# Side-chain replacements in a nanobody against a PqqD family protein

The target is a PqqD family protein from Ignavibacteriota.

Target sequence: MSTFFIPENLAVSDSGFLFLPNTGETFSLNEMGRVIFRMLQQKRSEEEIIAEICSEYQVDRSIVSRDVDDFVSQLKNYSLIKVA

Starting nanobody, numbered sequentially along the chain: QVQLQESGGGLVMTGGSLRLSCAVSGRTSGIYAMAWFRQAPGKEREFVSGMVLSDGRTYSADSVKDRFTISRDKTKNTVYLQMNSLKPEDTAVYYCAAVRNAPLVLMGDEEEYDYWGQGTQVTVSS

Structure prediction before any mutation:
């Protein structure tokens, strides 16, 4: 399946702010957003991310799948990740 | 279920200061971030300054970042905007806004914000 990568121009802080220098846009990530984003930084696939969250948090897979898909779609829309 | 009420606007001379307040009431436990926006006559509403409530991180628009400060009083459930060194260009209706918890929030995009106050007028004269 698809592999994602983080654009070189994206600034990321430990506190969860993302900054795009080209647009001046600043994004915040909540706790779950930071967890997912770190797995994307580790080159994990969407399917791997869903499985890890289901295992770690004991949440229904259909809910996790939808939420991860929505989050990844938002990241792609804002160019915070790219498809390899 | 969340209500926001701004106060503290008014008429002030160039170089002066004002502090705006945003009182938050209702079901506030699900609010992730709050921000100030402003709308000058004939212009689109624009982001001024915002805060992530859980950890206090702040972000301000470049045009105001060295003059305006967002802060919070947790005991009063109130967010403030301290505006110093005011200029005529700061004349606008200032709005308080709040966004529900979400994994990713574009801090300066008004479409992200679910709840809005009615606004308070700030007028900066020469």

Every structure and binding outcome here is predicted rather than measured.

## CDR3 and the neighbouring CDR2 contacts

The first step makes A102E and L104Y in the binder's CDR3. The A102 backbone hydrogen-bonds to target N30, while L104 nestles among target F27, L29, F71, Q74, L75, Y78 and L80. For this binder, the pair is predicted to hinder binding. No reliable pose emerges, but tyrosine may fit this largely hydrophobic pocket poorly. The starting design remains the incumbent, the best so far and the basis for the next step.

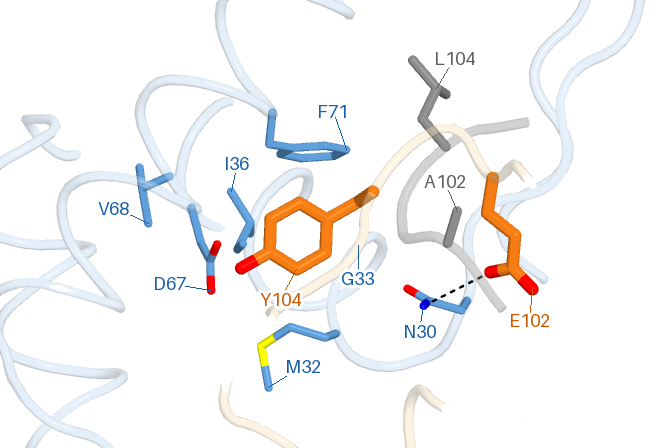
L104Y and A102E near target N30 and F71, with old side chains gray, new ones orange and target residues blue. Dashes in these pictures mark polar contacts in a single prediction; the text goes by what most predictions agree on, which may be fewer bonds.

Step 2 combines N101D, at a hydrogen bond to target N30, with L104Q in the pocket. In the model, this renders the binder far less potent and its placement uncertain. Burying a polar amide is a plausible cost.

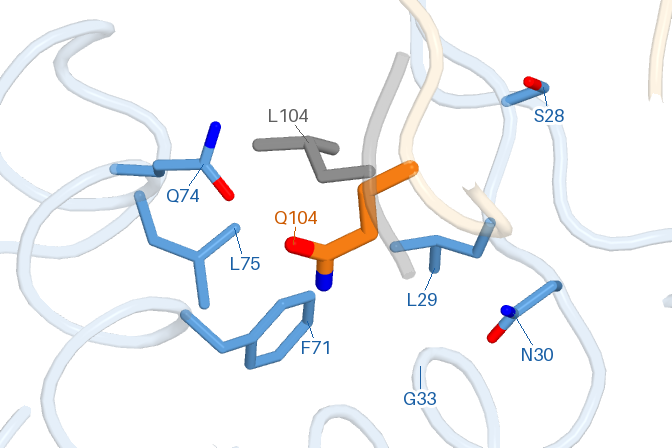
L104Q, overlaid on the earlier pose, near target L29, F71 and Q74.

Step 3 makes V52A in CDR2 and L106I in CDR3. V52 touches target F17, and L106 touches target E25, F27 and Y78. Against the incumbent, the pair likely loses heavily on binding. No dependable pose results, though both replacements could disturb close packing.

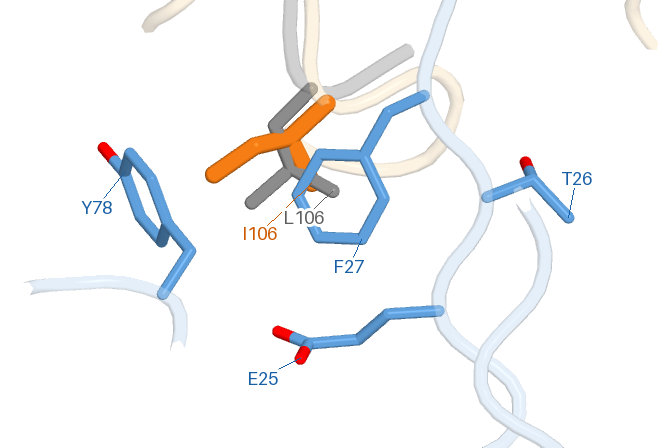
L106I beside target E25, F27 and Y78.

Step 4 introduces N101T and P103N. Both original residues hydrogen-bond to target N30, and the proline also rests on target F71. The modelled hold is looser than the incumbent's. The geometry is unresolved, but losing proline may free a loop that benefits from rigidity.

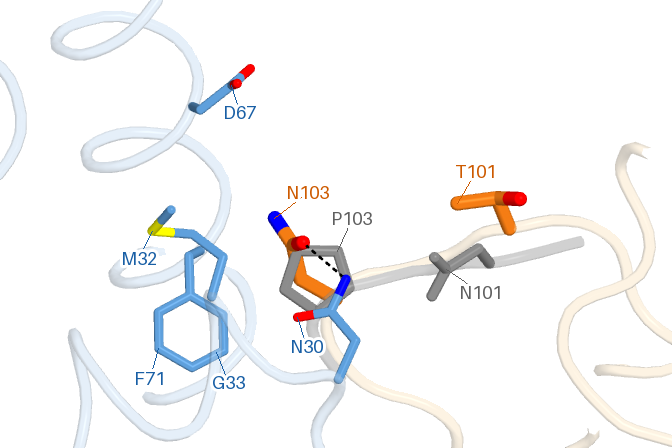
P103N and N101T near target N30 and F71.

Step 5 pairs P103T, at that same proline, with R57I in CDR2, where arginine lies against target S15 and F17, close to target R34. The pair confers greatly diminished predicted binding. Without a trustworthy pose, loss of the proline ring is only a suspect.

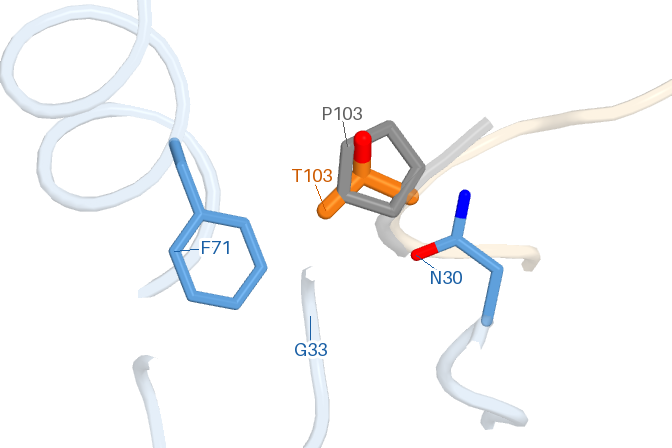
P103T near target N30, G33 and F71.

Step 6 applies L104A and L106Y to the leucines that share target F27 and Y78. This makes for a much worse predicted binder, with no settled placement. Alanine probably underfills the pocket, and tyrosine may crowd its edge.

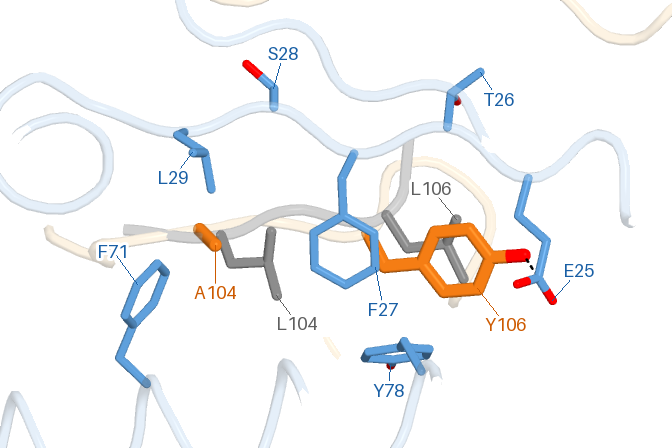
L104A and L106Y among target F27, F71 and Y78.

Step 7 joins R57Y, beside target S15 and F17, to Y59N. Binder Y59 touches target T26 and hydrogen-bonds to the target's G24 backbone. Together they are expected to hinder binding severely. The complex is poorly defined, though asparagine may be too short to replace the tyrosine's contacts.

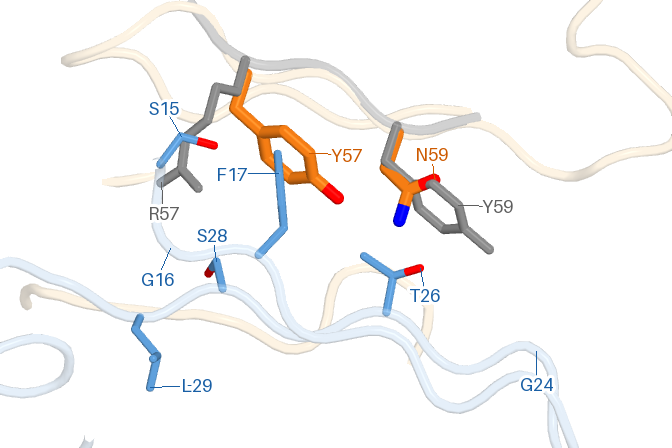
R57Y and Y59N, overlaid on the earlier pose, near target F17, G24 and T26.

Step 8 returns to the leucines on target F27 and Y78 with L104W and L106F. The computation renders the binder far less potent and yields no credible pose. Both replacements are hydrophobic, which suggests that size and shape also matter.

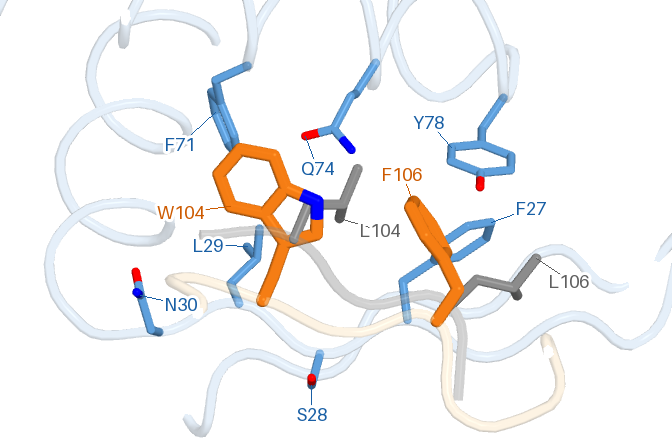
L104W and L106F, overlaid on the earlier pose, near target F27, F71 and Y78.

Step 9 makes R57T and P103I, changing residues that lean on target F17 and F71, respectively. The pair likely loses on binding. Its arrangement is uncertain, but a nonpolar side chain may not substitute for proline's backbone constraint.

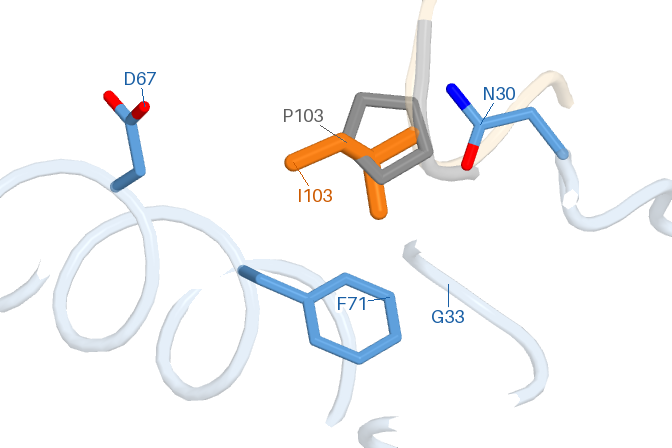
P103I near target N30 and F71.

Step 10 combines L104Y in the pocket with D109S, at a CDR3 residue that only grazes target Y78. The predicted hold is much looser, and no clear pose forms. Tyrosine at 104 is again suspect, although it is never tested alone. The starting design is still the incumbent.

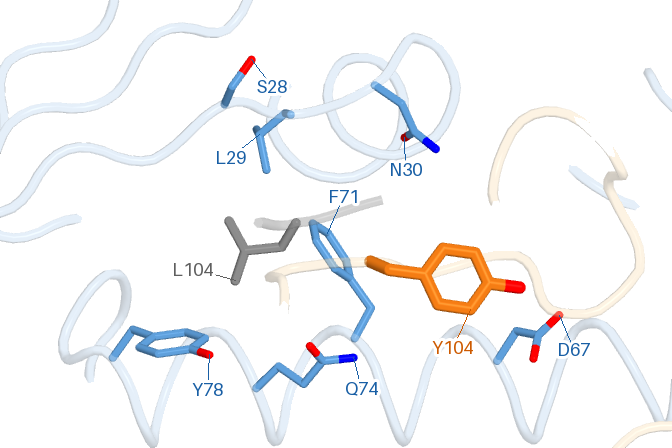
L104Y among target L29, F71, Q74 and Y78.

## CDR2 and CDR1 along the target's strands

Step 11 makes D55N and R57A. Binder D55 has no steady partner, while R57 touches target S15 and F17 near the positively charged target R34. Judged against the incumbent, the pair confers improved predicted binding. A57 keeps both packing contacts and N55 brushes S15, although binder L104 loses target L75 and L80. Relief of repulsion between the arginines is a likely contributor. Both replacements are carried forward.

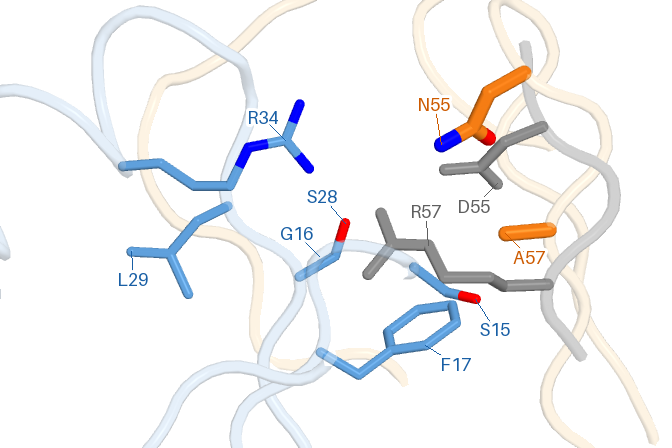
R57A and D55N near target S15, F17 and R34.

Step 12 introduces Y59M and A102L. In the incumbent, Y59 lies on target F17 and T26 and hydrogen-bonds to T26, while the A102 backbone bonds to target N30. This makes for a worse predicted binder. L102 keeps the backbone bond and M59 the packing, but the T26 hydrogen bond disappears, suggesting that the tyrosine hydroxyl is useful.

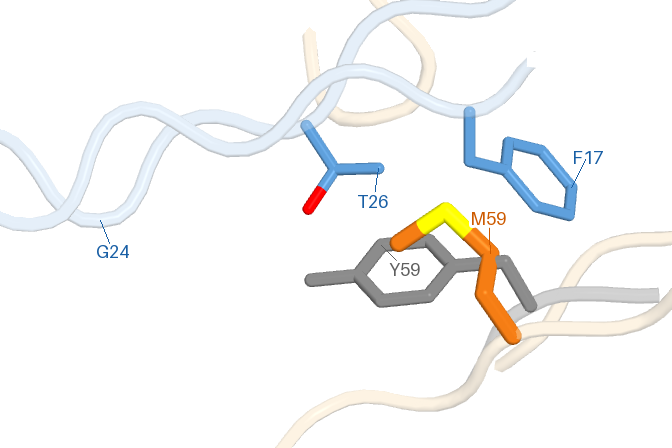
Y59M beside target F17 and T26.

Step 13 replaces that tyrosine again, with Y59L, and adds Y32L in CDR1. Binder Y32 touches target S28 and N30 and hydrogen-bonds to S28 and the target's L29 backbone. The pair is predicted to hinder binding greatly. L32 retains only N30, L59 retains only T26, and binder N101 loses its bond to N30. The missing hydrogen bonds, which leucine side chains cannot supply, probably explain much of the decline.

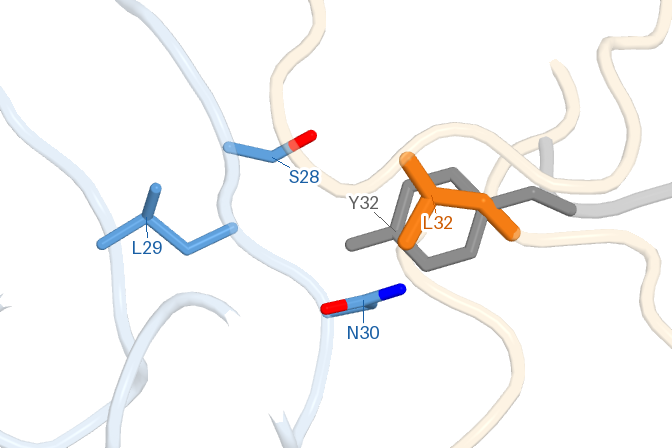
Y32L beside target S28, L29 and N30.

## The pocket and the region around target N30

Step 14 makes N101D and L104I. N101 hydrogen-bonds to target N30, and L104 now contacts target F27, L29, F71, Q74 and Y78. In the model, the pair renders the binder more potent, and it enters the incumbent. Both residues keep the same partners, so the contacts do not explain the gain. Since D101 is acceptable here, glutamine at 104 becomes the likelier culprit in step 2.

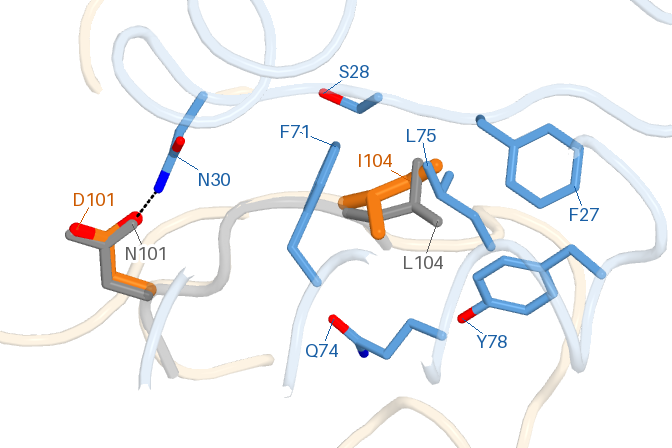
L104I and N101D near target F27, N30, F71 and Y78.

Step 15 combines Y32H, at the tyrosine bonded to target S28 and L29, with A102T, at the backbone bond to target N30. Against the incumbent, the pair likely wins on binding, and both are kept. H32 preserves the S28 hydrogen bond and rests against L29 and N30, while T102 maintains the backbone bond. Elsewhere, binder S54 gains a hydrogen bond to target R34, and binder M107 gains contact with target F27. Histidine may suit this site as a compact ring that still hydrogen-bonds, although its effect cannot be separated from threonine's.

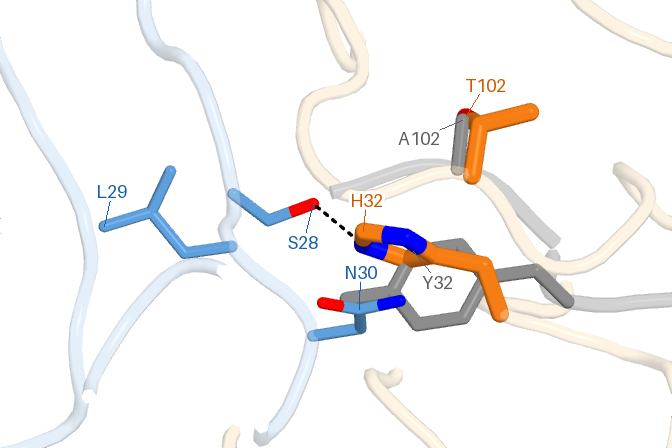
Y32H and A102T beside target S28, L29 and N30.

Step 16 makes I104V in the pocket and M107D further along CDR3. M107 pairs its backbone with target T26 and lies across target T26, F27 and S28. The computed hold is far looser than the incumbent's, with no convincing pose. Valine may leave a cavity, and aspartate would put a charge where methionine provides nonpolar packing.

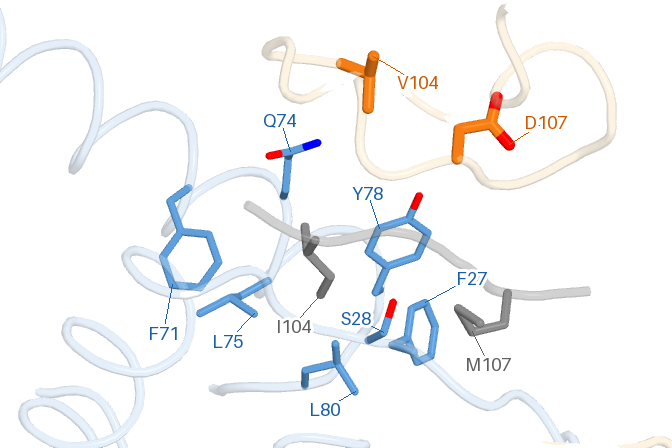
I104V and M107D, overlaid on the earlier pose, near target F27, S28, F71 and Y78.

## The surfaces around target F17 and E25

Step 17 introduces V52F and L106K. V52 touches target F17, and L106 touches target E25 and F27. The pair confers sharply diminished predicted binding. Yet F52 adds target F27 and S28, while K106 reaches target Y78 and forms a salt bridge with E25. The bond from binder S54 to target R34 is lost. Added contacts may fail to repay crowding at 52 or the partial burial of lysine.

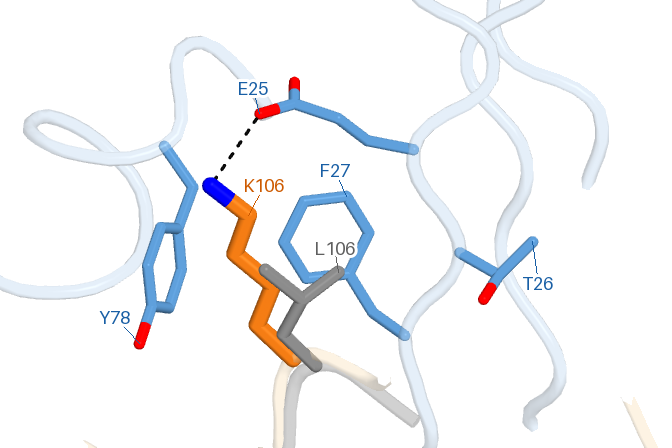
L106K beside target E25, F27 and Y78.

Step 18 pairs V52I, at the F17 contact, with N55L. In the incumbent, N55 hydrogen-bonds to the target's S15 backbone and leans on target R34. This makes for a worse predicted binder. I52 additionally touches target G16 and S28, and L55 stays against R34, but the bonds from binder positions 54 and 55 both vanish. Extra nonpolar surface seems a poor exchange for these polar contacts.

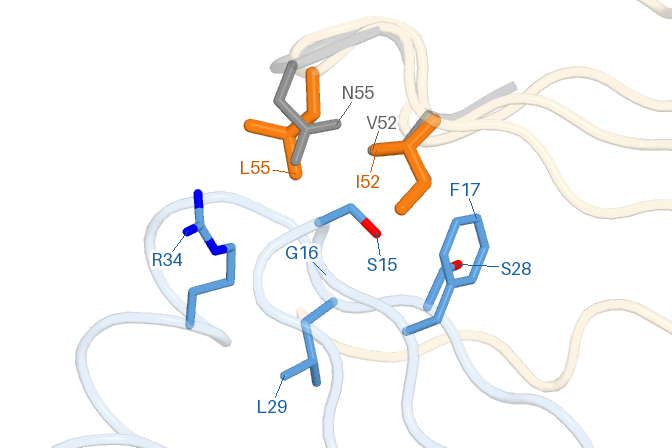
V52I and N55L near target S15, F17 and R34.

## The interface as a whole

The best design comes from step 15 and carries Y32H, D55N, R57A, N101D, A102T and L104I. It is predicted to bind far better than the starting nanobody, with a confidently modelled interface.

Its sequence: QVQLQESGGGLVMTGGSLRLSCAVSGRTSGIHAMAWFRQAPGKEREFVSGMVLSNGATYSADSVKDRFTISRDKTKNTVYLQMNSLKPEDTAVYYCAAVRDTPIVLMGDEEEYDYWGQGTQVTVSS

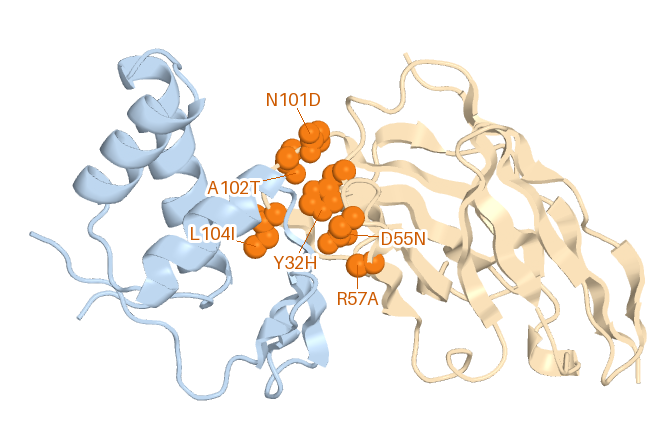
The final complex, with the target pale blue, the binder pale orange and side chains that differ from the start as orange spheres.

The predictions favor a CDR3 whose backbone pairs with target N30, S28 and T26 through P103, V105 and M107. Position 104 suits a medium-sized aliphatic side chain, isoleucine or leucine, in the pocket lined by target F27, L29, F71, Q74 and Y78. Every variant with a smaller, polar or aromatic residue there fares worse, as does every variant replacing P103, L106 or M107. Binder D101 and the T102 backbone bond to target N30, and binder E112 to target Y78.

Outside CDR3, the models favor valine at 52 against target F17, a small uncharged residue at 57, and hydrogen-bonding side chains at 32, 54, 55 and 59. They discourage positive charge near target R34, added bulk at 52 and trading polar contacts for nonpolar ones. Because every step changes two residues, these preferences for individual positions remain inferences.